# Nanobody substitutions against a bacterial HU protein

The target is a bacterial HU family DNA-binding protein.

Target sequence: MTKTDIINIVAEGTGLTKLETAAVIDGFLATISYALQKGDSVTLRGFGTFRTVHRNPRVGKNPKTGKPMHVKERIAPVFKASPELKKYVNSKNQQPFREEVK

Starting nanobody, numbered sequentially along the chain: QVQLVESGGGLVQPGGSLRLSCAASGSTENIGIMGWYRQAPGEQRESVASMNIFGRAKYADSVKGRFTISRDNAKNTVALQMNSLKPEDTAVYYCHAREIGIFAFRDYWGQGTQVTVSS

Structure prediction before any mutation:
Amino acid sequence: MTKTDIINIVAEGTGLTKLETAAVIDGFLATISYALQKGDSVTLRGFGTFRTVHRNPRVGKNPKTGKPMHVKERIAPVFKASPELKKYVNSKNQQPFREEVK
Amino acid sequence: QVQLVESGGGLVQPGGSLRLSCAASGSTENIGIMGWYRQAPGEQRESVASMNIFGRAKYADSVKGRFTISRDNAKNTVALQMNSLKPEDTAVYYCHAREIGIFAFRDYWGQGTQVTVSS
Repeated sequence: MTKTDIINIVAEGTGLTKLETAAVIDGFLATISYALQKGDSVTLRGFGTFRTVHRNPRVGKNPKTGKPMHVKERIAPVFKASPELKKYVNSKNQQPFREEVK
Repeated sequence: QVQLVESGGGLVQPGGSLRLSCAASGSTENIGIMGWYRQAPGEQRESVASMNIFGRAKYADSVKGRFTISRDNAKNTVALQMNSLKPEDTAVYYCHAREIGIFAFRDYWGQGTQVTVSS
């Protein structure tokens, strides 16, 4: 499923145009990116939390040479799913998505 | 948790008019689209008209200019004014509402009301 597929589904489900839907979806993604870049988290109640984690410096392996190298501390974006989303994914939902027929 | 109740169907002669009404009750705060579908015997259910919460309507080509959808968000009602009715408009008409949930869209359907256009 691509971003374009999401835009089409949401436009159909809301009655908005695809252009309006794309602008809203882009704004949503931009807001999450902006918050994470500033070290803030984004909590979507009932769905999950976007946040950053620090990855400790370590000795890794150079993918070109295979020799040891230092891997610098990095800030990584992560998503932590809510309990409700985890339960929903494991419910074996038996309602097929209607657009798969097309 | 949305219940839809239709009314207004009946028998009418070609060229006549009918007005369908539908009231939604229950947990209605997240309903995005309301509208009407119809199904003739042996055919698939098809969209007739829909309206989002902002008042933007869509119509099937076969009903444009003859049918008008209206929606009252405060009362959670949707109505379909059907003018210049034709025999091919004969069908069971279903009220439809689409809820926008955090995990999925959900569709709710009324029980249907019969519209018969015959001489």

All structures and outcomes here are computed predictions, not laboratory measurements.

1. The starting nanobody is the first running best. In its CDR3, I100 grazes target G13 and T14, while F103 rests against target E84, L85 and Y88. What does I100→L/F103→W do? Prediction: Affinity falls, so the running best stands. L100 meets T14 and W103 keeps the same partners, but binder I102 loses target G46. The larger ring may displace the loop.

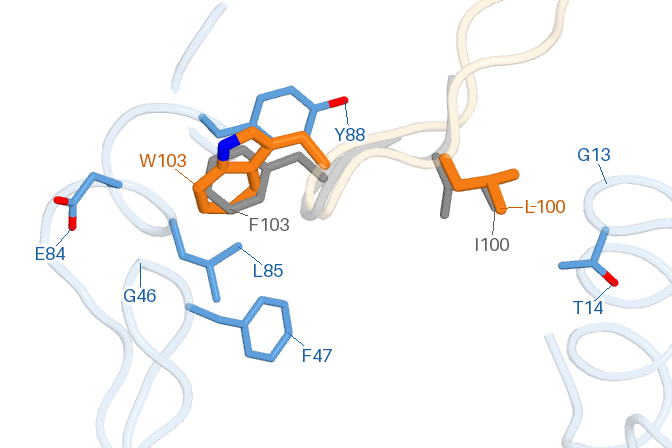
I100→L/F103→W near target T14, E84, L85 and Y88, with old side chains gray, new ones orange and target residues blue. Each close-up shows one of several predicted models, with close polar atoms joined by dashes; the text counts only contacts that most of the models share.

2. Binder F105, also in CDR3, covers target I9, V10 and G13, beside the light contact made by I100. How does I100→V/F105→G fare? Prediction: Binding weakens sharply, and the mutant is dropped. The complex cannot be modelled reliably. Glycine removes a hydrophobic side chain and loosens the backbone, either of which could contribute.

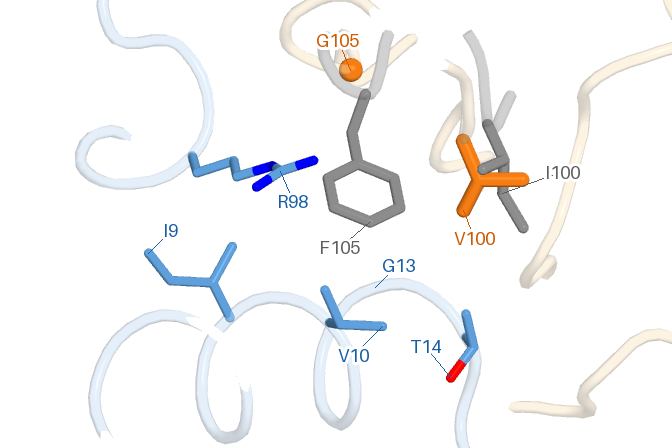
I100→V/F105→G near target I9, V10, G13 and T14.

3. Binder I53 in CDR2 has no lasting target contact, and binder R98 in CDR3 touches target G13. What follows from I53→K/R98→K? Prediction: Affinity is essentially unchanged, and neither substitution is kept. K53 stays uninvolved, while K98 preserves the charge and the G13 contact. Small gains and losses elsewhere may cancel.

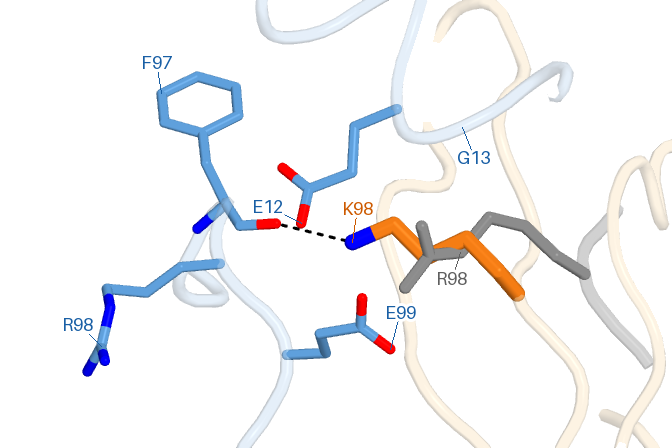
R98→K near target E12, G13 and F97.

4. In CDR2, binder R56 forms a salt bridge with target E20. What happens when it changes along with the lightly engaged I100, in R56→F/I100→L? Prediction: The pair weakens binding and is discarded. The nanobody's placement becomes uncertain. Phenylalanine cannot pair with a carboxylate, a plausible cost, though L100 may share responsibility.

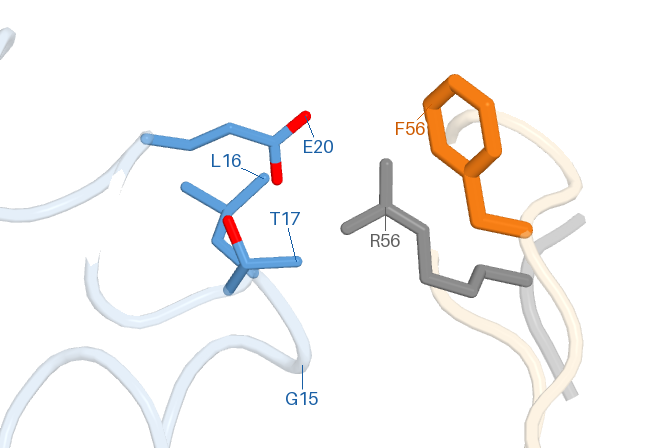
R56→F near target L16, T17 and E20.

5. Binder N52 in CDR2 hydrogen-bonds to the backbone of target G15, near the R56–E20 bridge. What is the effect of N52→A/R56→N? Prediction: Affinity drops, leaving the running best in place. No dependable binding geometry emerges. Alanine has no side-chain hydrogen-bonding group and asparagine has no charge, so both polar links are probably lost.

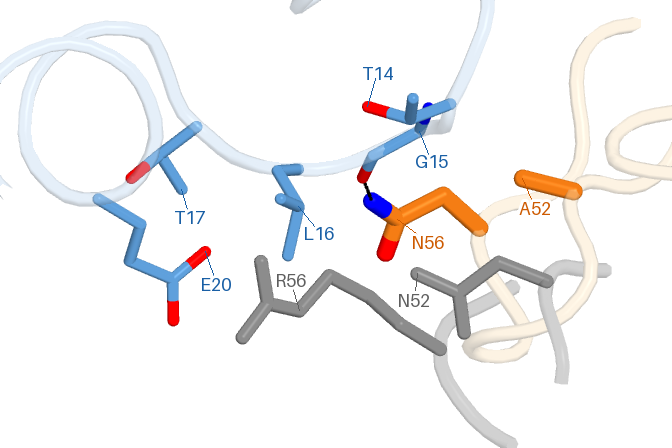
N52→A/R56→N near target G15 and E20.

6. Binder I33 in CDR1 lies against target G13 and T14, which I100 also brushes. Binder F54 in CDR2 meets target L16, and F103 meets E84, L85 and Y88. How does I33→W/F54→V/I100→F/F103→S compare? Prediction: Affinity falls steeply, and nothing carries forward. The docking is unresolved. Two added rings may crowd G13 and T14 while hydrophobic coverage shrinks elsewhere.

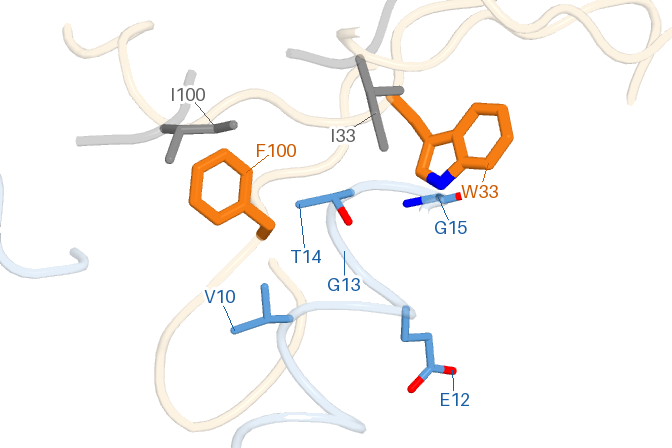
I33→W/I100→F near target G13, T14 and G15.

7. Binder I102 in CDR3 sits against target G46 and F47. What if it changes together with N52, R56 and I100, the partners of target G15, E20 and G13/T14, in N52→I/R56→E/I100→Y/I102→F? Prediction: Binding is much weaker, and the mutant is set aside. Its position on the target is unclear. Binder E56 could repel target E20, but four simultaneous substitutions leave the cause open.

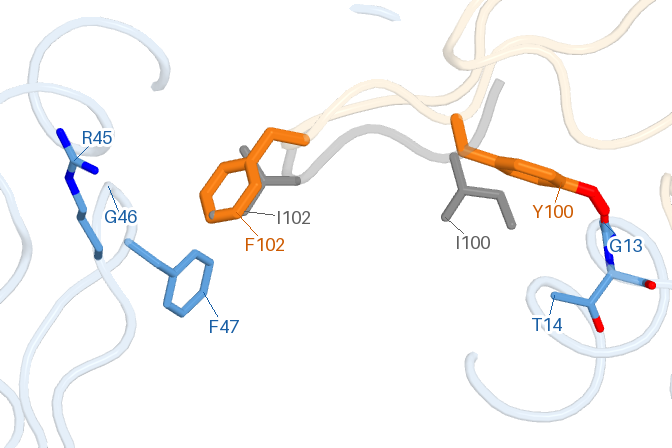
I100→Y/I102→F near target G13, T14, G46 and F47.

8. Binder I33 touches target G13 and T14, I102 touches G46 and F47, and F105 touches I9, V10 and G13. Binder R106 has no consistent partner. What does I33→V/I102→L/F105→R/R106→Y do? Prediction: These substitutions weaken binding and are not retained. No trustworthy arrangement is found. Placing a charged arginine against nonpolar I9 and V10 is one likely penalty.

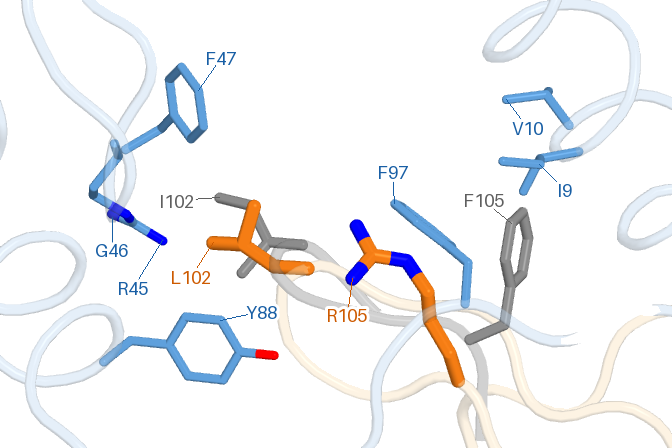
I102→L/F105→R near target I9, V10, G46 and F47.

9. Binder F54 contacts target L16, and F105 contacts target I9, V10 and G13. What comes of F54→L/F105→W? Prediction: Affinity declines, so the running best stays. L54 retains L16, and W105 additionally reaches target F97, with a hydrogen bond between their backbones. Binder F103 gains a backbone hydrogen bond to Y88, but I33 loses G13 and I102 loses F47. Tryptophan may gain contacts at its neighbours' expense.

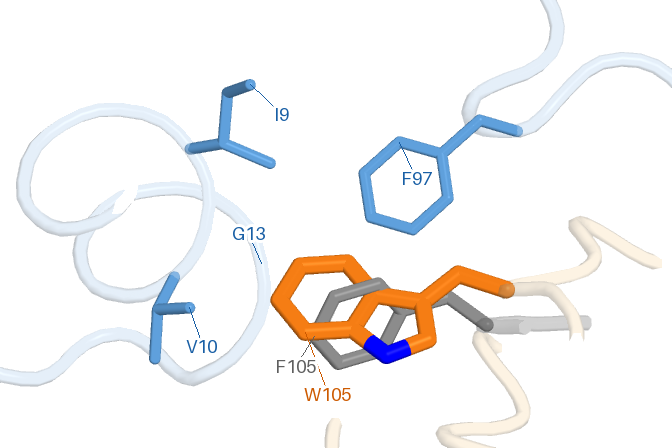
F105→W, from F54→L/F105→W, near target I9, V10, G13 and F97.

10. With binder F54 still against target L16 and F105 over I9, V10 and G13, how does F54→Y/F105→W fare? Prediction: This mutant also weakens binding and is dropped. Y54 has no stable contact. W105 again reaches F97 and I102 again loses F47, suggesting that tryptophan shifts CDR3, although F54 changes in both mutants.

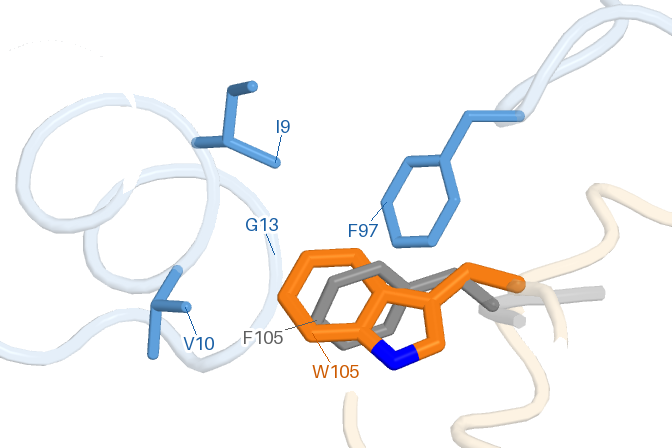
F105→W, from F54→Y/F105→W, near target I9, V10, G13 and F97.

11. Binder I102 adjoins target G46 and F47, and F105 adjoins I9, V10 and G13. What is the result of I102→L/F105→L? Prediction: Affinity rises, making this the running best. L102 keeps both partners, and L105 touches I9 and F97. Binder I33 loses T14 but gains a backbone hydrogen bond with G13, while binder R98 forms a salt bridge with target E12. The smaller residue at 105 may let the loop settle differently, though neither leucine is tested alone.

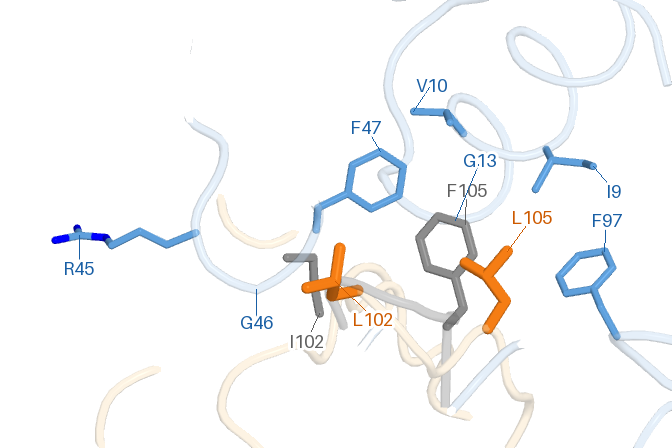
I102→L/F105→L near target I9, G46, F47 and F97.

12. Binder R98 now touches target G13 and pairs with E12, but lies near the like charge of the target's own R98. Binder D107 in CDR3 skims target R98 and E99. What does R98→K/D107→R do? Prediction: Binding strengthens, and both substitutions enter the running best. K98 and R107 each form a salt bridge with E12 and touch target F97. Binder L105 adds contact with P96 and a backbone hydrogen bond with F97. Replacing an acid with a base probably suits this spot beside E12, but the gain belongs to the pair.

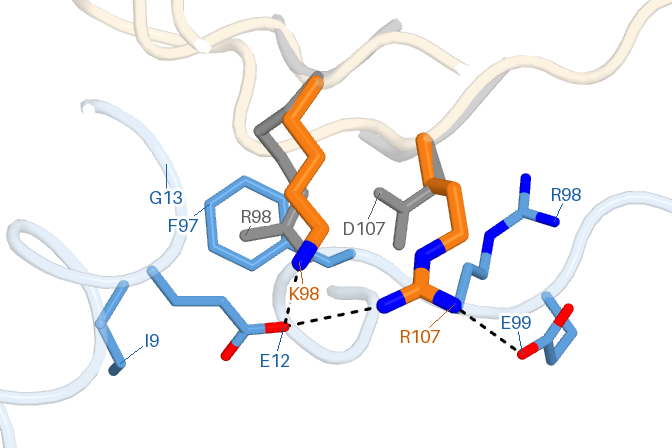
Binder R98→K/D107→R near target E12, F97, R98 and E99.

13. Binder I100 now contacts target V10 and T14, and F103 still meets E84, L85 and Y88. How does I100→V/F103→L compare? Prediction: Affinity plunges, and the running best holds. V100 touches G13, T14 and F97. L103 keeps E84 and makes a backbone hydrogen bond to Y88, but loses L85. Binder L105 gives up P96 and its hydrogen bond with F97. Shrinking both side chains may loosen CDR3 in this setting.

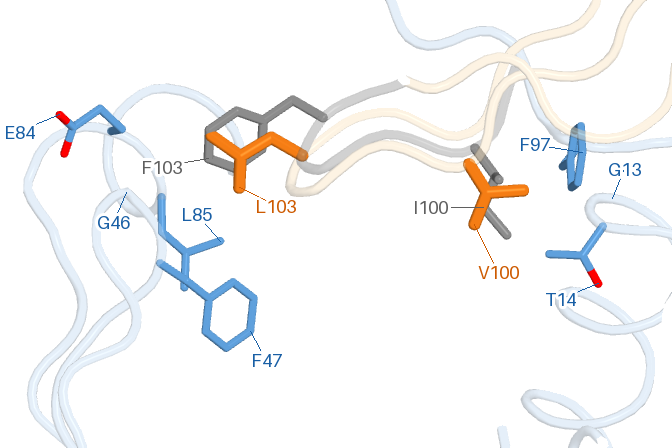
I100→V/F103→L near target G13, T14, E84, L85 and F97.

14. Binder G32 in CDR1 only brushes target G13, while F103 lies against E84, L85 and Y88. What follows from G32→F/F103→W? Prediction: The mutant weakens binding and is not kept. F32 makes only glancing contact, and W103 finds no new partner. Binder I33 touches more of the target but loses its hydrogen bond, I100 loses T14, and L105 loses F97. As in mutant 1, extra bulk may disturb the loop.

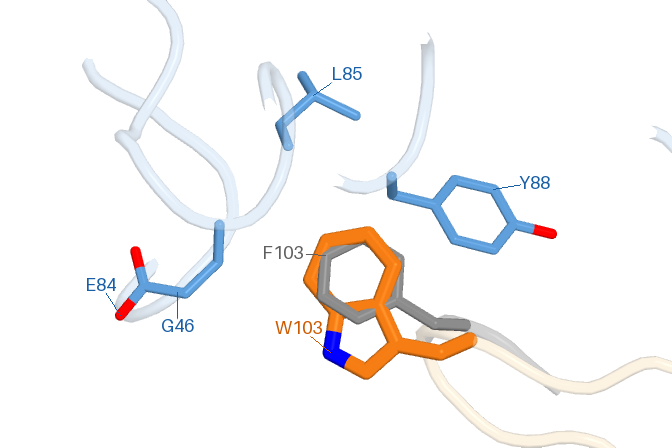
F103→W near target E84, L85 and Y88.

15. Binder G32 grazes target G13, and A57 in CDR2 has no regular contact. Binder I100 meets V10 and T14, and F103 meets E84, L85 and Y88. What does G32→R/A57→T/I100→V/F103→L do? Prediction: Affinity rises, and all four join the running best. R32 reaches T14, T57 remains unengaged, V100 touches G13, T14 and F97, and L103 touches E84 and Y88. Binder K98 gains a hydrogen bond to the E12 backbone, though other hydrogen bonds disappear. Comparison with mutant 13 shows that adding G32→R/A57→T reverses the predicted outcome. R32 is the likelier contributor because it touches the target, but the two are not separated.

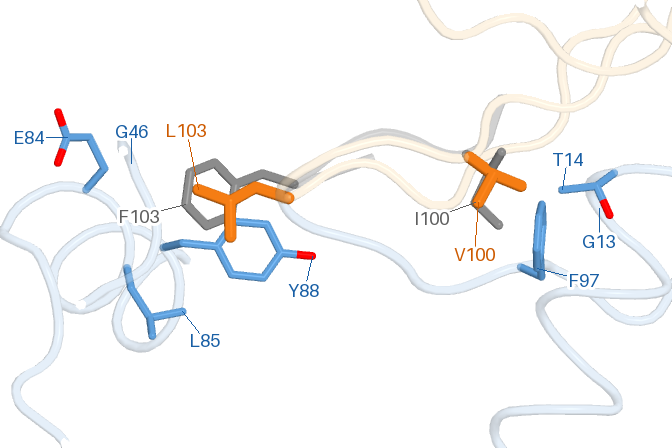
I100→V/F103→L near target G13, T14, E84, Y88 and F97.

16. Binder V100 sits against target G13, T14 and F97, and L105 also touches F97. What is the effect of V100→F/L105→M? Prediction: Binding weakens greatly, so neither is adopted. F100 spreads over I9, V10, G13 and T14, and M105 keeps F97. However, binder R32 loses T14 and K98 loses G13. The ring may push these neighbours off the helix.

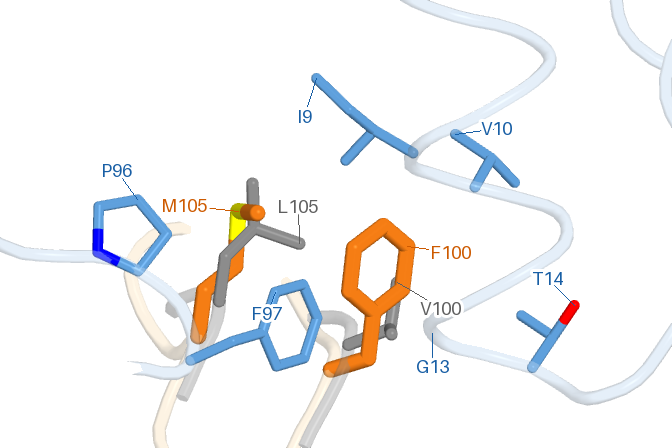
V100→F/L105→M near target I9, V10, G13, T14 and F97.

17. Binder I33 covers target G13 through G15, L102 meets G46 and F47, and L103 meets E84 and Y88. Binder R107 pairs with E12 and touches F97. How does I33→M/L102→V/L103→P/R107→F fare? Prediction: Affinity falls, and the mutant is discarded. M33 makes only faint contact, V102 keeps its partners, and P103 loses E84. F107 lies along target F97, R98 and E99 but forfeits the salt bridge, probably part of the cost.

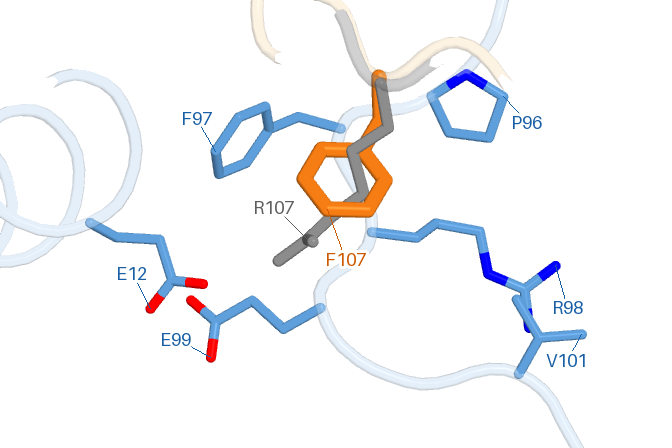
R107→F near target E12, F97, R98 and E99.

The overall best is mutant 15, which carries G32→R/A57→T/R98→K/I100→V/I102→L/F103→L/F105→L/D107→R. Its interface is modelled with confidence, and it is predicted to bind far more strongly than the starting nanobody.

Final sequence: QVQLVESGGGLVQPGGSLRLSCAASGSTENIRIMGWYRQAPGEQRESVASMNIFGRTKYADSVKGRFTISRDNAKNTVALQMNSLKPEDTAVYYCHAKEVGLLALRRYWGQGTQVTVSS

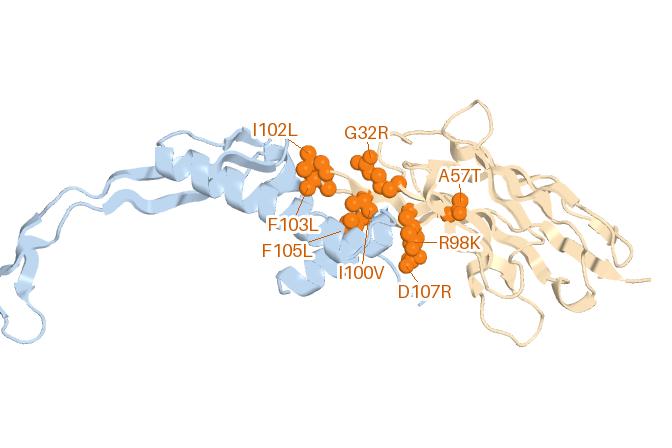
The whole final complex, with the target pale blue, the binder pale orange and side chains that differ from the start as orange spheres.

The predictions favor a binder that meets the target's acids with positive charge: K98 and R107 at target E12, and R56 at target E20. Around target G13 through G15, they favor compact hydrophobic side chains at binder 33 and 100, with R32 reaching T14. Binder F54 covers target L16, while N52 and R106 supply hydrogen bonds to the target's T14 backbone and to Q94.

In CDR3 they favor medium-sized nonpolar residues: binder L102 at target G46 and F47, L103 at E84 and Y88, and L105 at F97. The V100/L103 pair is favored only alongside R32/T57.

The predictions argue against aromatic rings at binder 100, tryptophan at 103 or 105, glycine or arginine at 105, and removing the positive charge at 56 or 107. Because every mutant combines substitutions, these preferences are inferences about individual positions.